# Minibinder variants against an HTH arsR-type domain-containing protein

The target was a bacterial HTH arsR-type domain-containing protein.

Target sequence: MAVRQMAPDGRDHDLTPPVPSQNGKCARLDAEELMLRAQDASNLMKALAHEGRLMILCHLSSGEKSVTELENLLESRQAAVSQQLARLRLEGLVSSRREGKAIYYTLSDPRARRLIEVVYEMFCSTD

Starting binder sequence: SRAEASRRQLIGDLEDVARTVLRFLFKALRRAGRDTPAARARARRRVQRFYQSLRNPIERARAAA

Modelled complex:
Amino acid sequence: MAVRQMAPDGRDHDLTPPVPSQNGKCARLDAEELMLRAQDASNLMKALAHEGRLMILCHLSSGEKSVTELENLLESRQAAVSQQLARLRLEGLVSSRREGKAIYYTLSDPRARRLIEVVYEMFCSTD
Amino acid sequence: SRAEASRRQLIGDLEDVARTVLRFLFKALRRAGRDTPAARARARRRVQRFYQSLRNPIERARAAA
């Protein structure tokens, strides 16, 4: 599978999210594990059932990104992206780190990463 | 029971995710100029497979209880 070469700014201007890495197993969604922690799984699903949050997570699956990078990728206002990132951070789905004046976000929940990889297959596979 | 209510809520939340993903796929098709009935049908089938791959095991666990 070809991997797009990333510039330092991480921009990808076509409509498809970046293709996930193939290192490791394909995303495995285990229904029994989800049922074991049904409330936690429900919180994850609720976080994903929002257009802005879903796309943020899809873009983060290819690597960390700043708020500015996410605004460019989503064509969204900075305040709206920041609000959705705050919600995702509260839910434990992303984490942040500061580097200089910029704040970078990454996926921090392995289940969210696995679920987003399944969603990515729907966006990035050839029709 | 609480277990049944939790399963019902999880299935509902999964339906909401599937609906959201499908809406994204249709929007992406339109923006790419690839919005055809065939492309929409393919998107629906992919989302349906994702949904059923989680819903069916959840329903089997409910039926066994």

All structures and effects on binding below were computed from predictions of the interface, and none was measured.

Round 1. Binding was evaluated for glutamine in place of binder Leu10, glutamate in place of Asp16, lysine in place of Arg46 and tyrosine in place of Ile58, which together were predicted to hurt it greatly. In the starting design, the first baseline, Leu10 lay against target Leu34 and Ala41, and Ile58 against target Met35. The variant could not be placed reliably. Polar glutamine may have suited that greasy patch poorly, but its effect was not isolated.

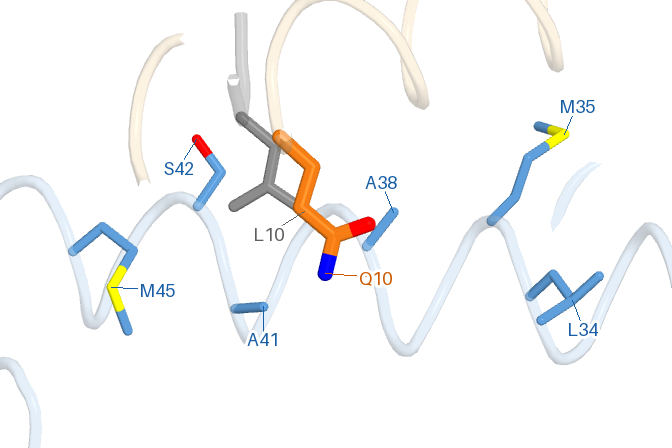
Glutamine in place of Leu10 near target Leu34, Ala38 and Ala41, with the old side chain gray, the new one orange and target residues blue. Only one of the repeated predictions is pictured each time, with dashes for its possible hydrogen bonds; only those that persist from model to model count as bonds in the text.

Round 2. The prediction for histidine in place of Arg7, glycine in place of Asp13, isoleucine in place of Val17 and alanine in place of Leu25 was strongly unfavorable. Among these first-helix residues, Asp13 had hydrogen-bonded to target Ser42, and Leu25 had covered target Met122 and Phe123. No dependable complex emerged, perhaps because glycine and alanine stripped away those side-chain contacts.

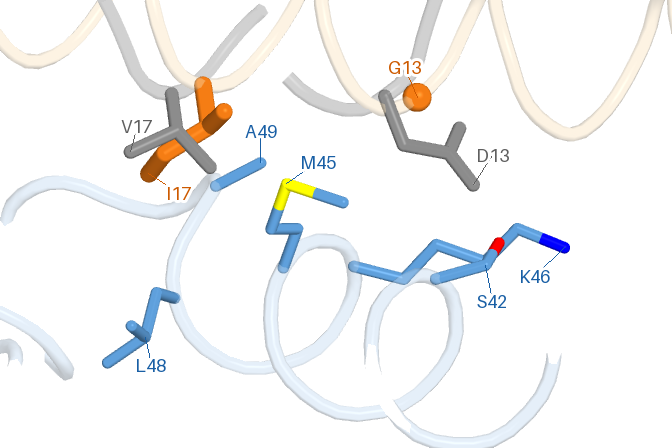
Isoleucine in place of Val17 and glycine in place of Asp13, near target Ser42, Met45 and Leu48.

Round 3. The expected effect on affinity of methionine in place of Asp16, threonine in place of Arg46, methionine in place of Leu54 and valine in place of Pro57 was severely detrimental. On the binder's second helix, Leu54 had rested on target Leu29 and Pro57 on target Ala31. The variant's position was too uncertain to show which swap mattered.

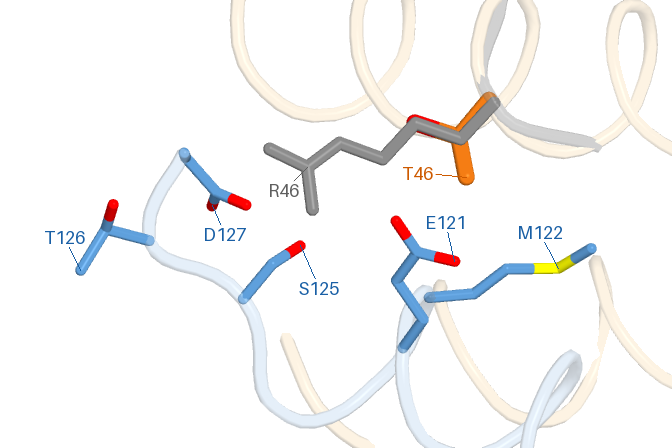
Threonine in place of Arg46, overlaid on the baseline pose near target Met122 and Ser125.

Round 4. Binding was modelled for isoleucine in place of Phe24, which helped greatly. This first-helix residue kept its contacts with target Glu51, Met55 and Phe123 and added target Leu54, while binder Phe50 gained target Val119. A compact, branched hydrophobic side chain probably fitted here better than a ring. The variant became the baseline.

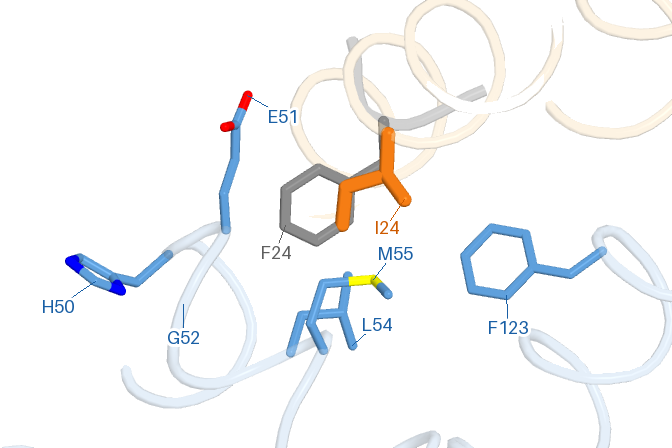
Isoleucine in place of Phe24 among target Glu51, Leu54, Met55 and Phe123.

Round 5. The prediction for histidine in place of Arg62 put its effect on binding at roughly null. Near the end of the second helix, arginine had only grazed target Met35, and histidine made no lasting contact, so little seemed at stake. Binder Arg46 gained a hydrogen bond to the backbone of target Met122, but the swap was not kept.

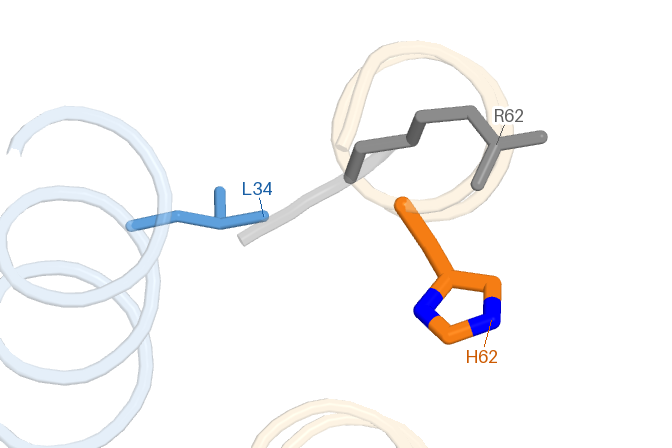
Histidine in place of Arg62, shown with target Leu34.

Round 6. The computed effect on affinity of phenylalanine in place of Asp13 and histidine in place of Arg46 was highly detrimental. Asp13 had hydrogen-bonded to target Ser42, and Arg46 to both the backbone and side chain of target Ser125. No credible bound arrangement remained. Phenylalanine cannot make such bonds and histidine has less reach than arginine, so either could have been responsible.

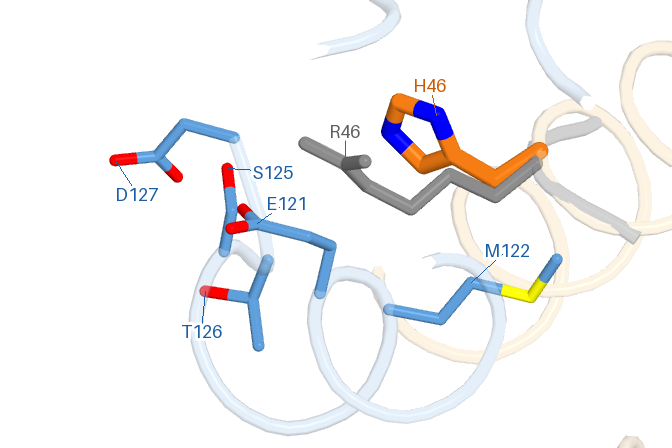
Histidine in place of Arg46, overlaid on the baseline pose near target Met122 and Ser125.

Round 7. Binding was evaluated for glutamine in place of Asp13, tryptophan in place of Asp16, tyrosine in place of Phe50 and glutamate in place of Leu54, a set predicted to hurt it badly. Binder Phe50 had nestled against target Leu115, Val118, Val119 and Met122, and binder Leu54 against target Leu29. Bringing a hydroxyl and a charge to these nonpolar surfaces may explain why the variant found no clear placement.

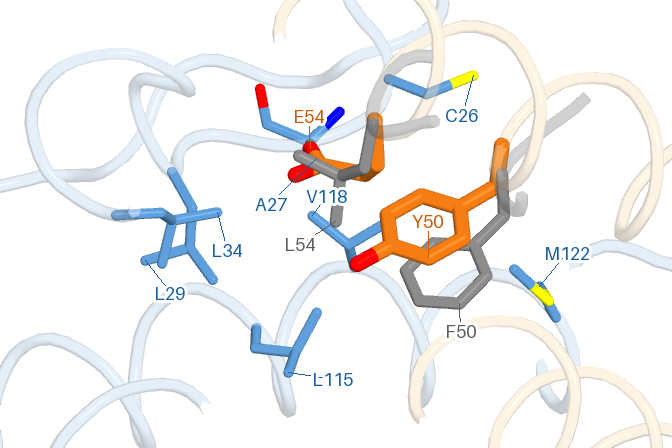
Tyrosine in place of Phe50 and glutamate in place of Leu54, overlaid on the baseline pose near target Leu29, Leu115 and Val118.

Round 8. The prediction for phenylalanine in place of Leu10, glutamate in place of both Asp16 and Arg46, and serine in place of Ile58 was very unfavorable. Leu10 had sat against target Ala41 and Ser42, where a ring might have been crowded. Glutamate also could not donate the hydrogen bonds that Arg46 had. Without a trustworthy complex, both explanations stayed tentative.

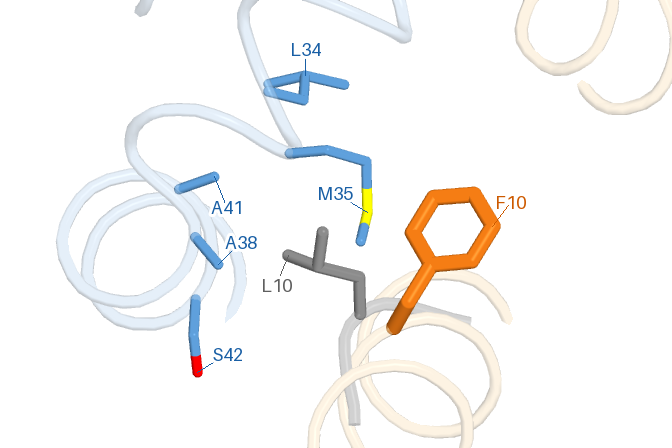
Phenylalanine in place of Leu10, overlaid on the baseline pose near target Ala38, Ala41 and Ser42.

Round 9. The expected effect on affinity of histidine in place of Ser53 was detrimental. Neither residue made consistent contact with the target from this second-helix position, and binder Lys27 actually gained packing against target Glu51. The contacts did not explain the decline.

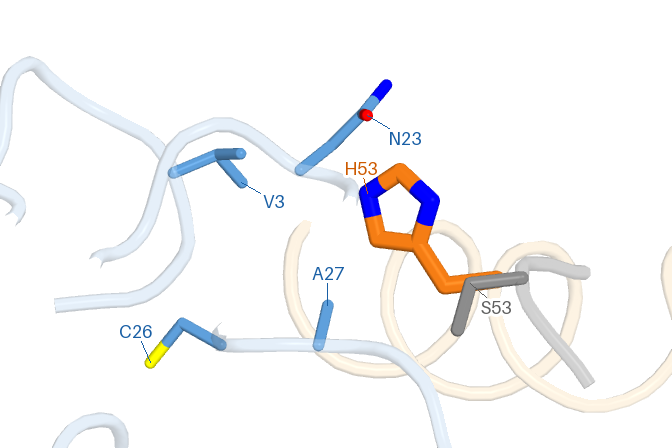
Histidine in place of Ser53, shown with target Asn23, Cys26 and Ala27.

Round 10. Binding was modelled for glycine in place of Asp16, alanine in place of Leu25, arginine in place of Lys27 and leucine in place of Phe50, which together hurt it severely. Leu25 and Phe50 had both touched target Met122, and Lys27 had formed a salt bridge with target Glu51. The variant had no convincing position, possibly because two hydrophobic side chains shrank while glycine loosened the first helix.

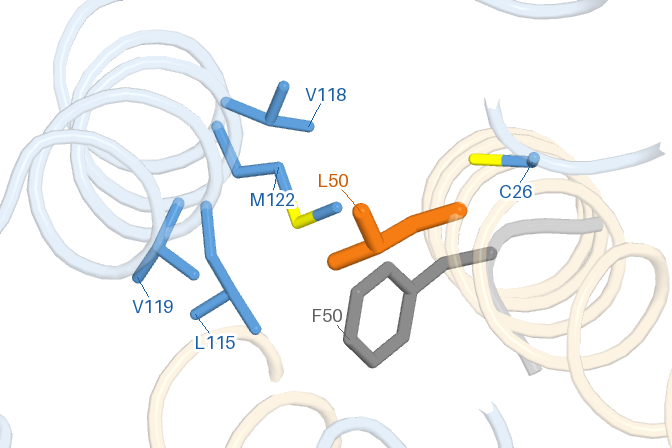
Leucine in place of Phe50 near target Leu115, Val118, Val119 and Met122.

Round 11. The prediction for arginine in place of Ser53 was strongly unfavorable. Serine had had no stable partner, whereas arginine brushed target Val118 and the binder shifted. Together with the histidine result, this suggested that larger side chains were poorly tolerated here.

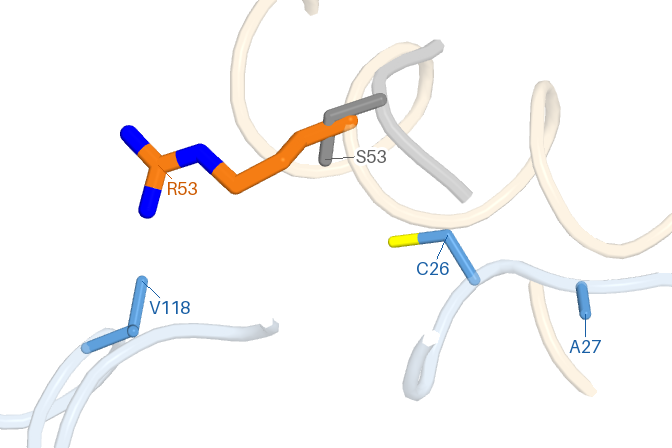
Arginine in place of Ser53, shown with target Cys26, Ala27 and Val118.

Round 12. The computed effect on affinity of tryptophan in place of Ile24 was severely detrimental. Isoleucine had fitted among target Glu51, Leu54, Met55 and Phe123, but with tryptophan the binder could not be positioned with confidence. Since phenylalanine had also trailed isoleucine, the site was probably too tight for large rings. The round 4 design remained the baseline.

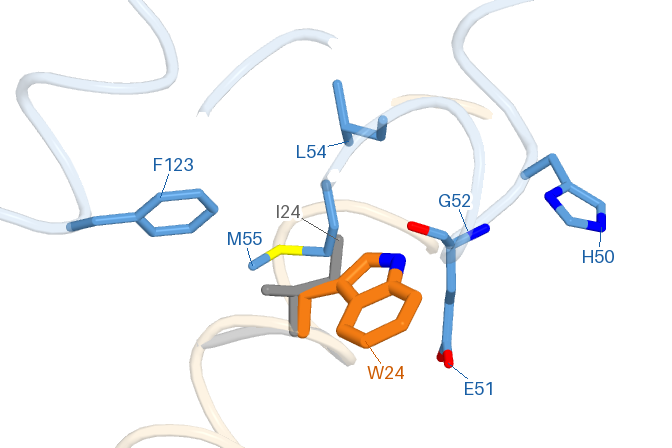
Tryptophan in place of Ile24, overlaid on the baseline pose among target Glu51, Leu54, Met55 and Phe123.

Round 13. Binding was evaluated for alanine in place of Arg23 and glutamine in place of Phe50, a pair predicted to help it. On the first helix, alanine settled against target Glu51, which arginine had only skimmed. Glutamine kept target Met122 and reached Glu121 but gave up Leu115, Val118 and Val119. Elsewhere, binder Gln9 gained a hydrogen bond to target Ser42, while binder Leu14 and Val21 lost some packing. The gain could not be assigned to either swap, and both entered the baseline.

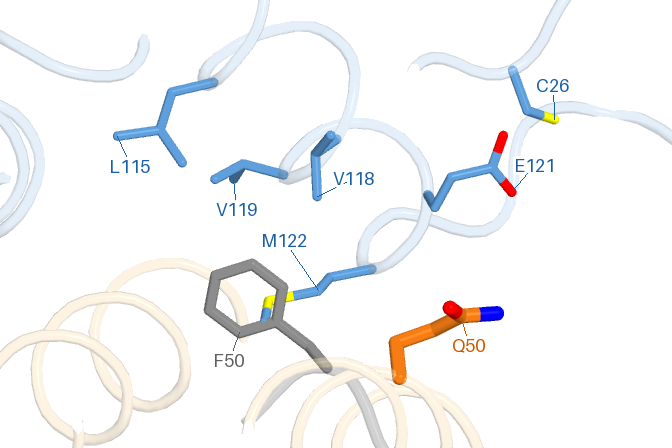
Glutamine in place of Phe50 near target Val118, Glu121 and Met122.

Round 14. The prediction for leucine in place of Ala3, isoleucine in place of Val21, phenylalanine in place of Gln50 and histidine in place of Arg62 was favorable. On the first helix, Leu3 lay against target Leu34 and Met35, where alanine had scarcely reached Met35, and Ile21 added target Val119. Phe50 recovered its hydrophobic patch, and His62 met target Leu34. The binder shifted and lost a few contacts, including that of its Arg7 with target Met35. Broader nonpolar packing plausibly outweighed those losses, and all four swaps were carried forward.

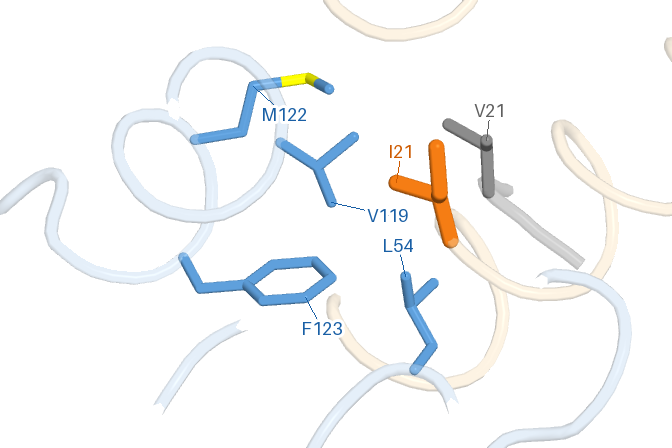
Isoleucine in place of Val21 near target Val119, Met122 and Phe123.

Round 15. The expected effect on affinity of tyrosine in place of Leu14 was detrimental. Tyrosine leaned from the first helix onto target Met45, which leucine had touched only lightly, and binder Asp13 gained packing against target Ser42. These added contacts left the decline unexplained, and leucine stayed.

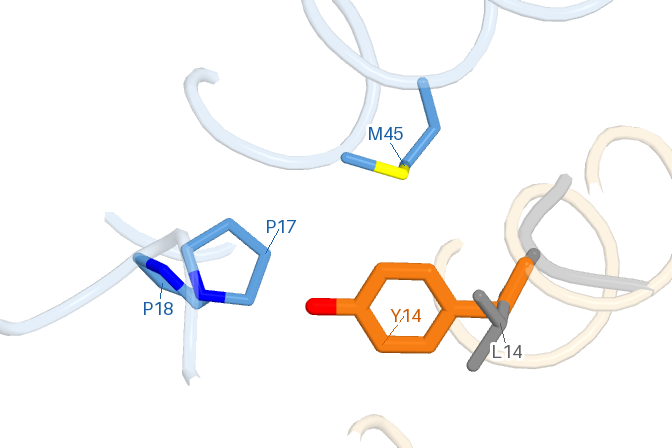
Tyrosine in place of Leu14 near target Pro17, Pro18 and Met45.

Round 16. Binding was modelled for threonine in place of Ile24 and alanine in place of Ser53, which together hurt it greatly. Threonine touched the same target residues as isoleucine, and position 53 still had no steady partner. However, the binder moved, and its Arg2 and Leu3 lost their packing around target Met35. Threonine's polarity may have suited the largely hydrophobic site poorly, though alanine could have contributed.

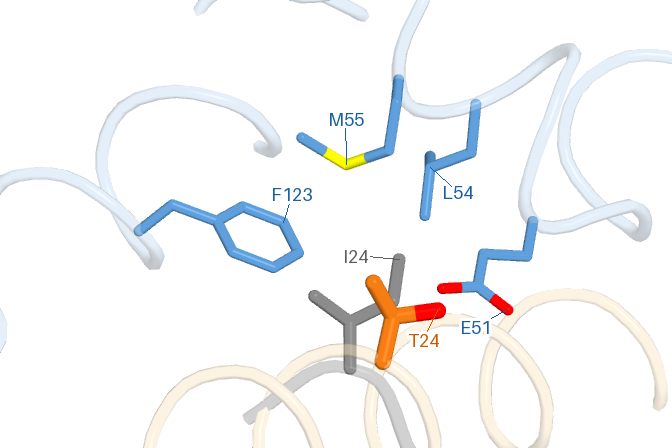
Threonine in place of Ile24 among target Glu51, Leu54, Met55 and Phe123.

Round 17. The prediction for histidine in place of Gln9, alanine in place of Arg34, isoleucine in place of Arg46 and tryptophan in place of Ile58 was very unfavorable. Gln9 had hydrogen-bonded to target Ser42, and Arg46 to target Met122 and Ser125, whereas Ile58 and the loop residue Arg34 had made only glancing contacts. No reliable complex was obtained, possibly because those bonds were disrupted.

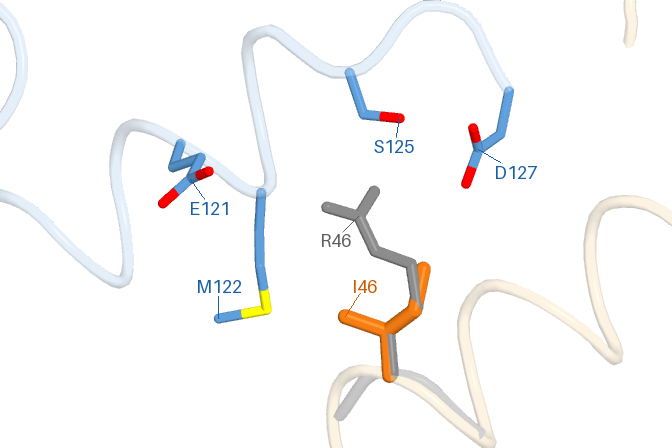
Isoleucine in place of Arg46, overlaid on the baseline pose near target Met122 and Ser125.

The best design overall came from round 14 and was predicted to bind far better than the start. It differed from the start in carrying Leu3, Ile21, Ala23, Ile24 and His62.

Final binder sequence: SRLEASRRQLIGDLEDVARTILAILFKALRRAGRDTPAARARARRRVQRFYQSLRNPIERAHAAA

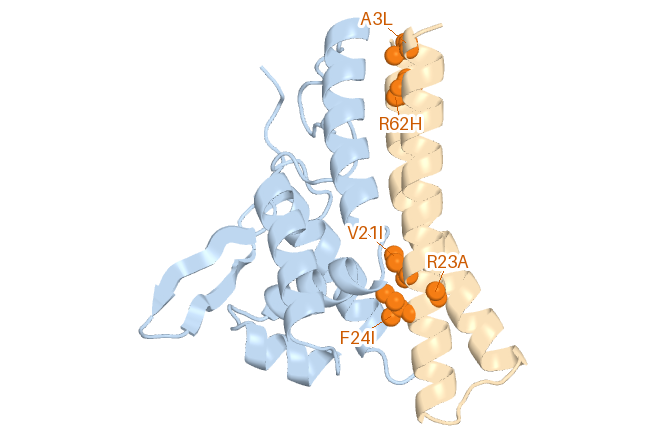
The whole final complex, with the target pale blue, the binder pale orange and side chains that differ from the start as orange spheres.

The predictions favored a binder with a hydrophobic face along its first helix: Leu3 at target Leu34 and Met35, Leu10 at target Ala38 and Ala41, Val17 at target Met45 and Leu48, and Ile21, Ile24 and Leu25 around target Phe123. The clearest preference was for compact, nonpolar isoleucine at position 24. From the second helix, Phe50 covered the target patch around Val118 and Met122, although glutamine there was tolerated alongside Ala23. The favored design also had polar links, from Gln9 and Asp13 to target Ser42, from Lys27 to target Glu51, and from Arg46 to target Met122 and Ser125.

The predictions disfavored large aromatic rings at binder position 24, histidine or arginine at 53, and tyrosine at 14. Every variant that replaced binder Leu10, Asp13, Leu25 or Arg46 also fared far worse, but always with other swaps present, so the case for keeping each was less direct.